# Substitutions in a nanobody against a glycosyltransferase 2-like protein

A lysine on one of the target's helices offers its positive charge to the binder, at a site it shares with other lysines, phenylalanines and a proline on a nearby strand. The target is a glycosyltransferase 2-like domain-containing protein from Alphaproteobacteria, and the binder is a 122-residue nanobody. All structures and binding effects here are computed predictions, not laboratory measurements.

Target sequence: MLLSVIIPCFNEQKNIDKNIPLIMNYFKKIKIKYEIIIIDDYSNNKIKFSNKKIKILRNKKNYGKGYSIKRGIKNSKGDWILFSDSDMSVEIKQFQKFIKFTKKFDLICGSRGLKESVILKRQSFLREFLGKLFNYYLKILCLTTFQDTQCGFKLLNRSKFIKIVDKLSINGFGFDVDLLVLAKINNLNIIEIPIRWKNSENSKLVIFRDPAYMFFEVIIIFYKKLFNKY

Starting nanobody: QVQLVESGGGLVQAGASLRLSCAASGSLSSVDIALVGWYRQAPGKQRELVAAIFEADGETNYADSVKGRFTISRDRAKNMVYLQMNSLKPEDTAVYYCNFNYVYRGRTEESWGQGTQVTVSS

In silico complex, binder last:
Amino acid sequence: MLLSVIIPCFNEQKNIDKNIPLIMNYFKKIKIKYEIIIIDDYSNNKIKFSNKKIKILRNKKNYGKGYSIKRGIKNSKGDWILFSDSDMSVEIKQFQKFIKFTKKFDLICGSRGLKESVILKRQSFLREFLGKLFNYYLKILCLTTFQDTQCGFKLLNRSKFIKIVDKLSINGFGFDVDLLVLAKINNLNIIEIPIRWKNSENSKLVIFRDPAYMFFEVIIIFYKKLFNKY
Amino acid sequence: QVQLVESGGGLVQAGASLRLSCAASGSLSSVDIALVGWYRQAPGKQRELVAAIFEADGETNYADSVKGRFTISRDRAKNMVYLQMNSLKPEDTAVYYCNFNYVYRGRTEESWGQGTQVTVSS
Repeated sequence: MLLSVIIPCFNEQKNIDKNIPLIMNYFKKIKIKYEIIIIDDYSNNKIKFSNKKIKILRNKKNYGKGYSIKRGIKNSKGDWILFSDSDMSVEIKQFQKFIKFTKKFDLICGSRGLKESVILKRQSFLREFLGKLFNYYLKILCLTTFQDTQCGFKLLNRSKFIKIVDKLSINGFGFDVDLLVLAKINNLNIIEIPIRWKNSENSKLVIFRDPAYMFFEVIIIFYKKLFNKY
Repeated sequence: QVQLVESGGGLVQAGASLRLSCAASGSLSSVDIALVGWYRQAPGKQRELVAAIFEADGETNYADSVKGRFTISRDRAKNMVYLQMNSLKPEDTAVYYCNFNYVYRGRTEESWGQGTQVTVSS
């Protein structure tokens, strides 16, 4: 099994320096062959990390997380592709929780369920309400039933996805919904699995950034589904 | 589906210990258990995580308020989950619920027990 780890990155050199060695040590320890693809989304200073297992691809502009992940998928060589955020808000060892489900599922998504319950006590009521509203919005549009679409820790079967990846068109935070709808329409087996996450402050920034834009991206996804553009 | 029954609650004085038990039954051979935990709900408050253990690797998580005092354990052979509660405080007073999070027929589901009352007097 070769695993491709895709890490979208924007102005996160410190996180790359800190966390890439941890990822490498983990996969050496569990004896899984791997490659790491860092997608530098036009950081103010070019992202640097010198190692033969690490490929760095720099975008020509700041296109967004969705664009970066799509580019990483297209440039990967692994049997399976793991998305992971550079801040390791989900530690890389959580991958062990996904392994059993690779036998039955093509897309395995982390869910911030148990740890998110603890973190929700520390989140503002407004953020919690907006998250629930977003999930209701997705359910009303019949796009997904997942409790947490936005977790940045996802494992997918490359051979199943590489032939349909060009249908993904959402560059921003709605990318996760775009991916889930694409997988479902193509009759792929998708599942949501609880994982541990500890770096809640960084996760707040992802959700906080532009809720209105994200809702608009969902309208685009709904149009794509309605008019068979997947 | 998974049915859960909690036991072991009661009234105790501050500083005492209790051990909660959760018995799982039902379609256990048809499910893939992912996460097992204990939650609590005090009157007028939201249900909160106390402790959890992941099935795949045994990794545990504890609420900060119970670290060092509470211990979660799992007996897969007996389909049991335990919560050892030491050095109990009045603020630990709550209804304690067992929760199993599992995959059943291609979907992630959860089951809750009925709860067991723990009351800690000062």

Numbering runs sequentially along each chain, not by an antibody scheme. Each round alters the incumbent, the best nanobody so far. Substituted residues are always the binder's, and the partners they touch are the target's.

1. Alanine goes in place of Leu35, a CDR1 residue resting on the target's Leu114 and Pro194. What verdict describes the predicted effect on binding? Decline, and a large one. The variant has no reliable pose, suggesting that the starting arrangement depends on this hydrophobic packing. The starting design remains the incumbent.

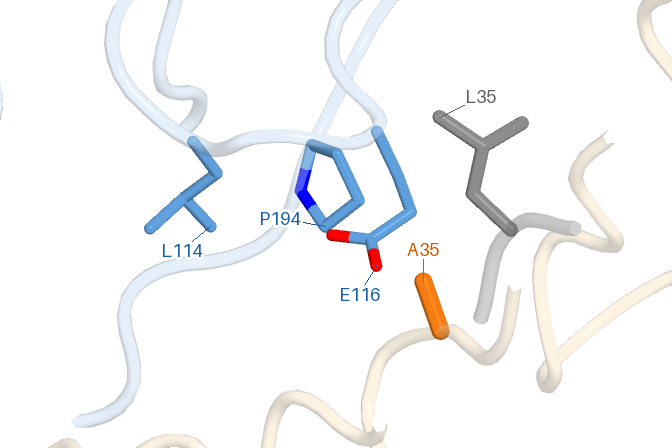
Alanine (orange) in place of Leu35 (gray), with target residues Leu114, Glu116 and Pro194 in blue. Throughout, dashed lines are the polar contacts of just the one model drawn; only those that persist from model to model count as bonds in the text.

2. This round puts leucine in place of Ala34, alanine in place of Leu35, aspartate in place of Glu59 and lysine in place of Gly106. In CDR1, Ala34 and Leu35 touch Pro194, and Leu35 also Leu114. Glu59, in CDR2, pairs with Lys93, Lys97 and Arg196 and hydrogen-bonds to Gln94, but lies near the like-charged Glu91. Gly106, in CDR3, only grazes the target. Can the set be regarded as beneficial? Yes, it is predicted to help, and it becomes the incumbent. The pose shifts: Leu34 meets Phe101 and Ile193, Ala35 meets Glu116, and Lys106 lies against Phe105 and Asn189. Asp59 keeps Lys97 and Arg196 while avoiding Glu91. The new packing may explain why Ala35 is now tolerated, though no single substitution can take the credit.

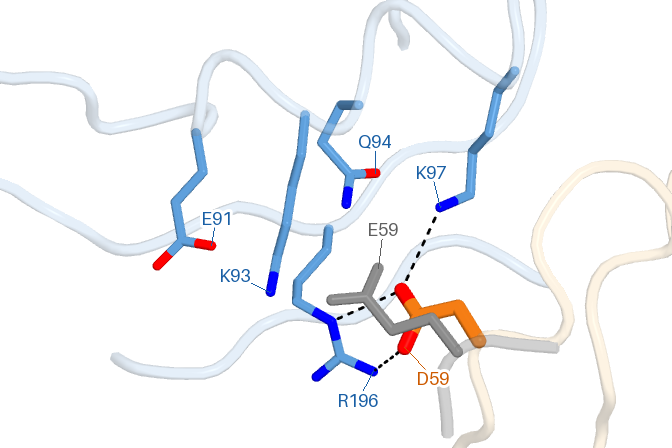
Aspartate in place of Glu59, with the target's Glu91, Lys93, Gln94, Lys97 and Arg196.

3. Val103, in CDR3, sits against Phe101, Phe105 and Ile191. What does threonine in its place do to binding? Nothing notable; predicted binding holds steady, and valine stays. The more polar threonine keeps only Phe105. New hydrogen bonds from the binder's Asn61 to the backbone of Glu116 and Ser117 may offset the loss.

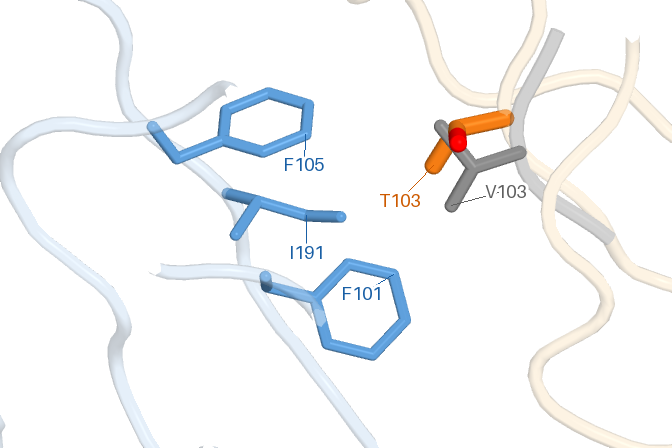
Threonine in place of Val103, with the target's Phe101, Phe105 and Ile191.

4. Phe54, in CDR2, presses against Lys97, Val118 and Pro194. Is leucine in its place affinity-enhancing, affinity-reducing or affinity-neutral? Strongly affinity-reducing, by prediction, so the incumbent stands. No dependable pose emerges. A branched side chain probably fills this space less well than a flat ring.

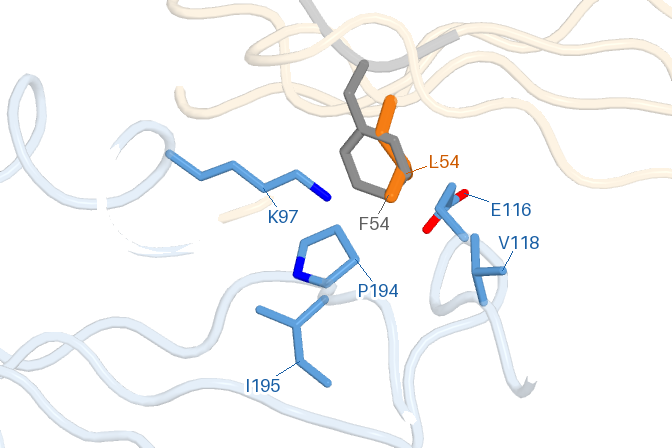
Leucine in place of Phe54, with the target's Lys97, Val118 and Pro194.

5. Asn101, in CDR3, touches Glu116 and hydrogen-bonds to it. Is lysine in its place predicted to strengthen or weaken binding? To strengthen it, and the substitution is carried forward. Lys101 forms a salt bridge with Glu116, which likely outweighs its closeness to the target's positive Lys115. The binder's Asn61 also gains a hydrogen bond to the Ser117 backbone.

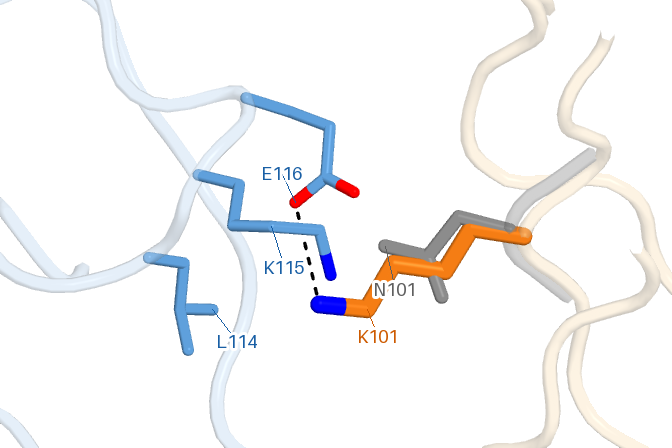
Lysine in place of Asn101, with the target's Leu114, Lys115 and Glu116.

6. Arginine goes in place of Lys106, which lies against Phe105 and Asn189. What is the predicted change in binding? None, or nearly so, and lysine stays. Arginine keeps both contacts and adds a hydrogen bond to the Lys104 backbone, perhaps worth little more than the bonds to water it replaces.

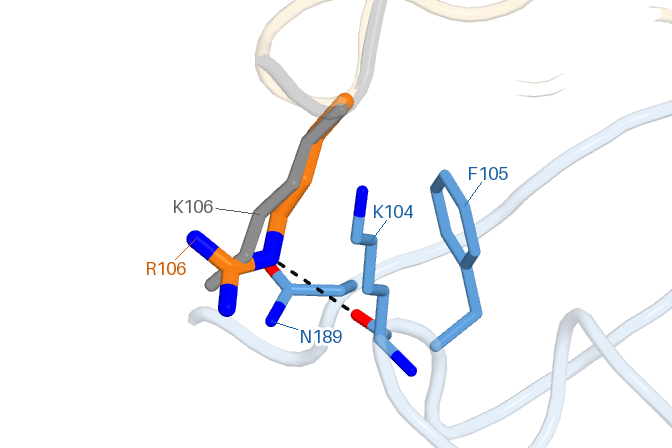
Arginine in place of Lys106, with the target's Lys104, Phe105 and Asn189.

7. Tyrosine goes in place of Asn61, and arginine in place of Lys101. Asn61, in CDR2, bonds to the Ser117 backbone and touches Val118, while Lys101 pairs with Glu116. Can these substitutions be considered beneficial? No, they are predicted to be highly detrimental, and the incumbent stands. Arg101 preserves the salt bridge, whereas Tyr61 keeps Val118 but loses the backbone bond. Suspicion falls on the bulky tyrosine, although it is not tested alone.

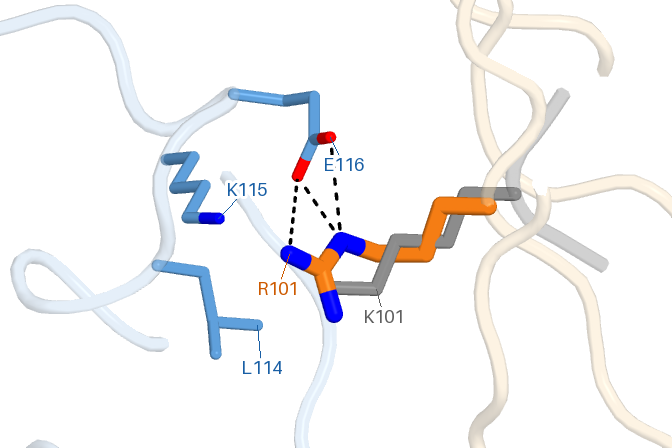
Arginine in place of Lys101, with the target's Leu114, Lys115 and Glu116.

8. Histidine goes in place of Phe54, together with arginine in place of Lys101. Phe54 now touches Lys97, Glu116, Val118 and Pro194, and Lys101 pairs with Glu116 near Lys115. What do the substitutions do to binding? They strengthen it in the prediction, and both join the incumbent. His54 trades Val118 for Ile195 and adds hydrogen bonds to Lys97 and the Glu116 backbone. Arg101 holds the salt bridge without the close approach to Lys115. A compact polar ring and reduced repulsion could each contribute.

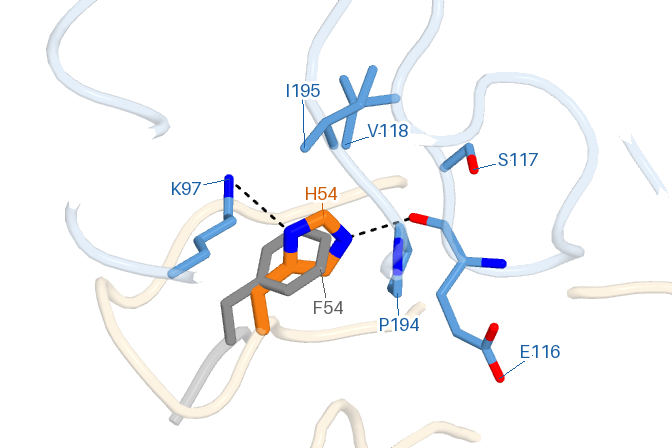
Histidine in place of Phe54, with the target's Lys97, Glu116, Val118, Pro194 and Ile195.

9. His54 bonds to Lys97 and the Glu116 backbone while resting on Pro194 and Ile195. Is tyrosine in its place expected to strengthen or weaken binding? To weaken it greatly, so histidine stays. Tyr54 keeps the backbone bond but loses the Lys97 hydrogen bond and the Ile195 contact, and the binder's Ala56 loses its backbone bond to Gln96. The larger ring may push CDR2 out of position.

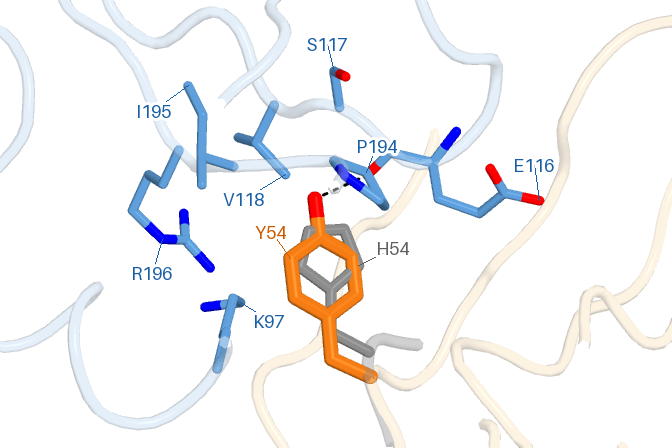
Tyrosine in place of His54, with the target's Lys97, Glu116, Pro194 and Ile195.

10. Threonine goes in place of Asp57, the CDR2 salt-bridge partner of Lys97, and isoleucine in place of Arg101, the partner of Glu116. Which word sums up the predicted consequence for binding? Decline, a steep one, and the incumbent stays. The variant cannot be placed with confidence. Removing both charge pairs is the likely cause, but their shares cannot be separated.

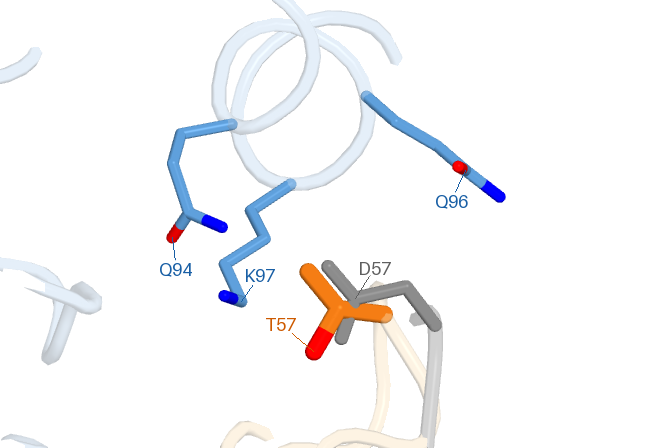
Threonine in place of Asp57, overlaid on the earlier design's pose, with the target's Gln94, Gln96 and Lys97.

11. This round puts isoleucine in place of Asp32, glutamate in place of Ala35, phenylalanine in place of His54 and histidine in place of Glu109. Asp32, in CDR1, pairs with Lys100 and Lys104. Ala35 touches Glu116, His54 bonds to Lys97 and the Glu116 backbone, and Glu109, in CDR3, has no consistent partner. Can the combination be regarded as beneficial? No, it is predicted to be severely detrimental and is dropped. Without a trustworthy pose the reasons are tentative: salt bridges and histidine's hydrogen bonds are removed, and Glu35 may repel the target's Glu116.

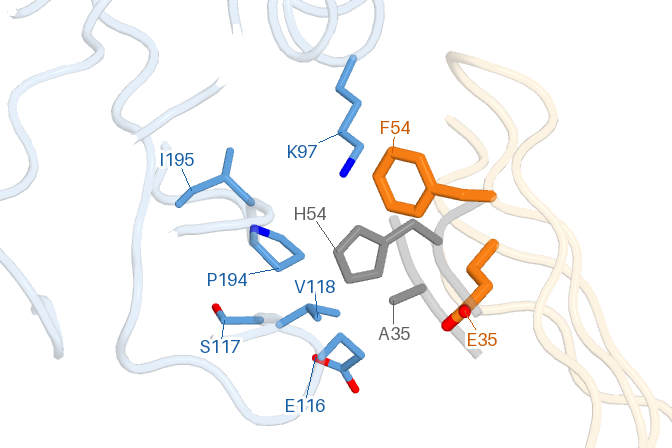
Phenylalanine in place of His54 and glutamate in place of Ala35, with the target's Lys97, Glu116 and Pro194.

12. Asp57 forms a salt bridge with Lys97. What does asparagine in its place do to binding? It weakens predicted binding, so aspartate stays. Asn57 still touches Lys97 but cannot form the bridge. Because the two side chains are so alike in shape, the result points to the value of the charge.

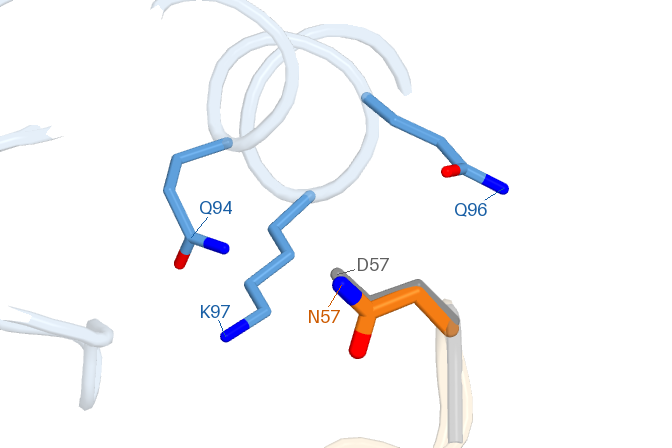
Asparagine in place of Asp57, with the target's Gln94, Gln96 and Lys97.

13. Here lysine goes in place of Ile33, glutamate in place of Asp57, serine in place of Arg101 and aspartate in place of Glu110. Ile33 in CDR1 and Glu110 in CDR3 merely brush Lys100 and Lys115, respectively, while Asp57 pairs with Lys97 and Arg101 with Glu116. Does the set count as affinity-enhancing, affinity-reducing or affinity-neutral? Sharply affinity-reducing, as modelled, and nothing is kept. No convincing pose appears. Serine's inability to form a salt bridge is one plausible cause among several.

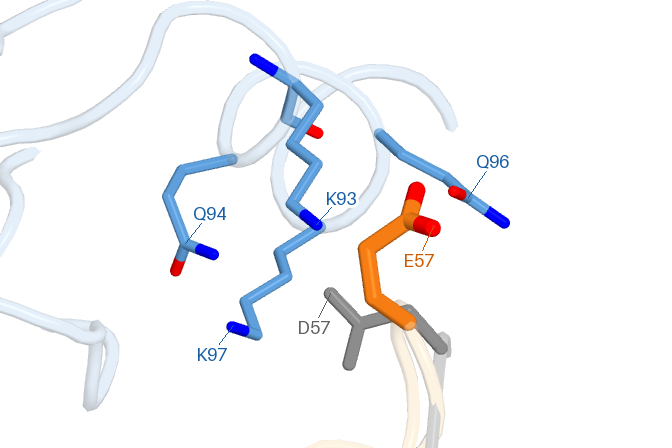
Glutamate in place of Asp57, overlaid on the earlier design's pose, with the target's Lys93, Gln94, Gln96 and Lys97.

14. This round puts aspartate in place of Leu34, isoleucine in place of Ala35, glutamate in place of Asp59 and serine in place of Asn61. Leu34 touches Phe101 and Ile193, and Ala35 touches Glu116. Asp59 engages Gln94, Lys97 and Arg196, and Asn61 engages Ser117 and Val118. Is the variant predicted to bind more strongly or more weakly? Much more weakly, so the incumbent stands. Ile35 adds Pro194 and Glu59 adds a bridge to Lys93, but Asp34 loses Ile193, Ser61 loses the Ser117 bond, and the binder's Asp32 lets go of Lys100. Placing a charge against hydrophobic residues may be especially costly, though it is not isolated here.

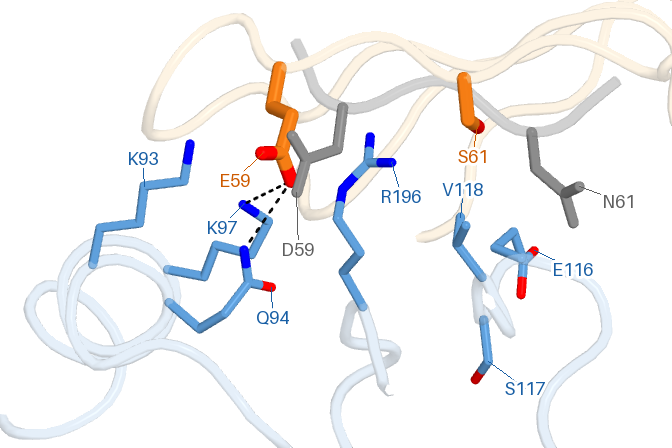
Glutamate in place of Asp59 and serine in place of Asn61, with the target's Lys93, Lys97, Ser117, Val118 and Arg196.

15. Glutamate alone goes in place of Asp57, the partner of Lys97. What verdict describes the predicted effect on binding? Decline, and aspartate stays. Glu57 touches Gln96 and Lys97 without forming the salt bridge, and the binder's Asp32 loses its bridge to Lys100. Side-chain length therefore seems to matter here as well as charge.

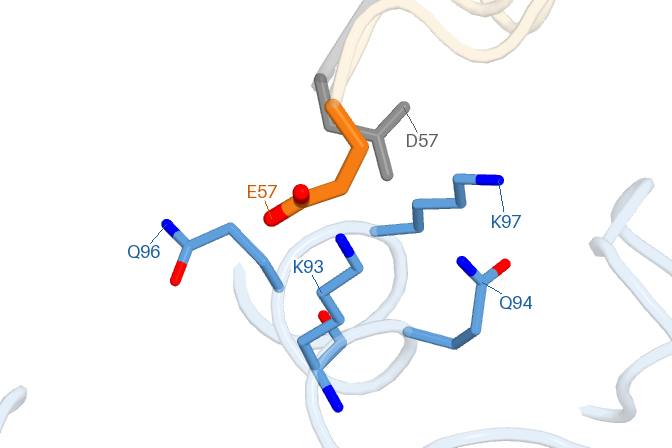
Glutamate in place of Asp57, with the target's Lys93, Gln94, Gln96 and Lys97.

The best design overall comes from round 8. It differs from the start at Leu34, Ala35, His54, Asp59, Arg101 and Lys106, and is predicted to bind far better, with a confidently modelled interface.

Final nanobody: QVQLVESGGGLVQAGASLRLSCAASGSLSSVDILAVGWYRQAPGKQRELVAAIHEADGDTNYADSVKGRFTISRDRAKNMVYLQMNSLKPEDTAVYYCNFRYVYRKRTEESWGQGTQVTVSS

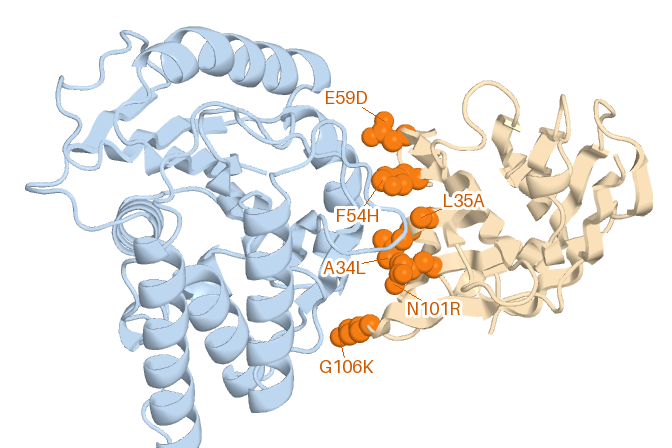
The final complex, with the target pale blue, the binder pale orange and side chains that differ from the start as orange spheres.

Against this target, the predictions favor acidic side chains facing its basic patch: Asp57 for Lys97, Asp59 for Lys97 and Arg196, and Asp32 for Lys100 and Lys104. The evidence is clearest at binder position 57, where both a neutral amide and a longer acid fall short. The target's Glu116 calls for the opposite charge, lysine or arginine at binder position 101.

The favored design also has a compact, hydrogen-bonding ring at position 54, Asn61 reaching the target's Ser117 backbone, and Leu34 against the target's Phe101 and Ile193, with a small residue at 35. These preferences rest partly on combined substitutions. Binder positions 103 and 106, beside the target's Phe105, tolerate threonine and arginine, respectively.

The predictions argue against leucine or tyrosine at 54, against removing the salt bridges, and against trimming Leu35 on its own. Less certainly, they disfavor tyrosine or serine at 61 and acidic side chains at 34 or 35.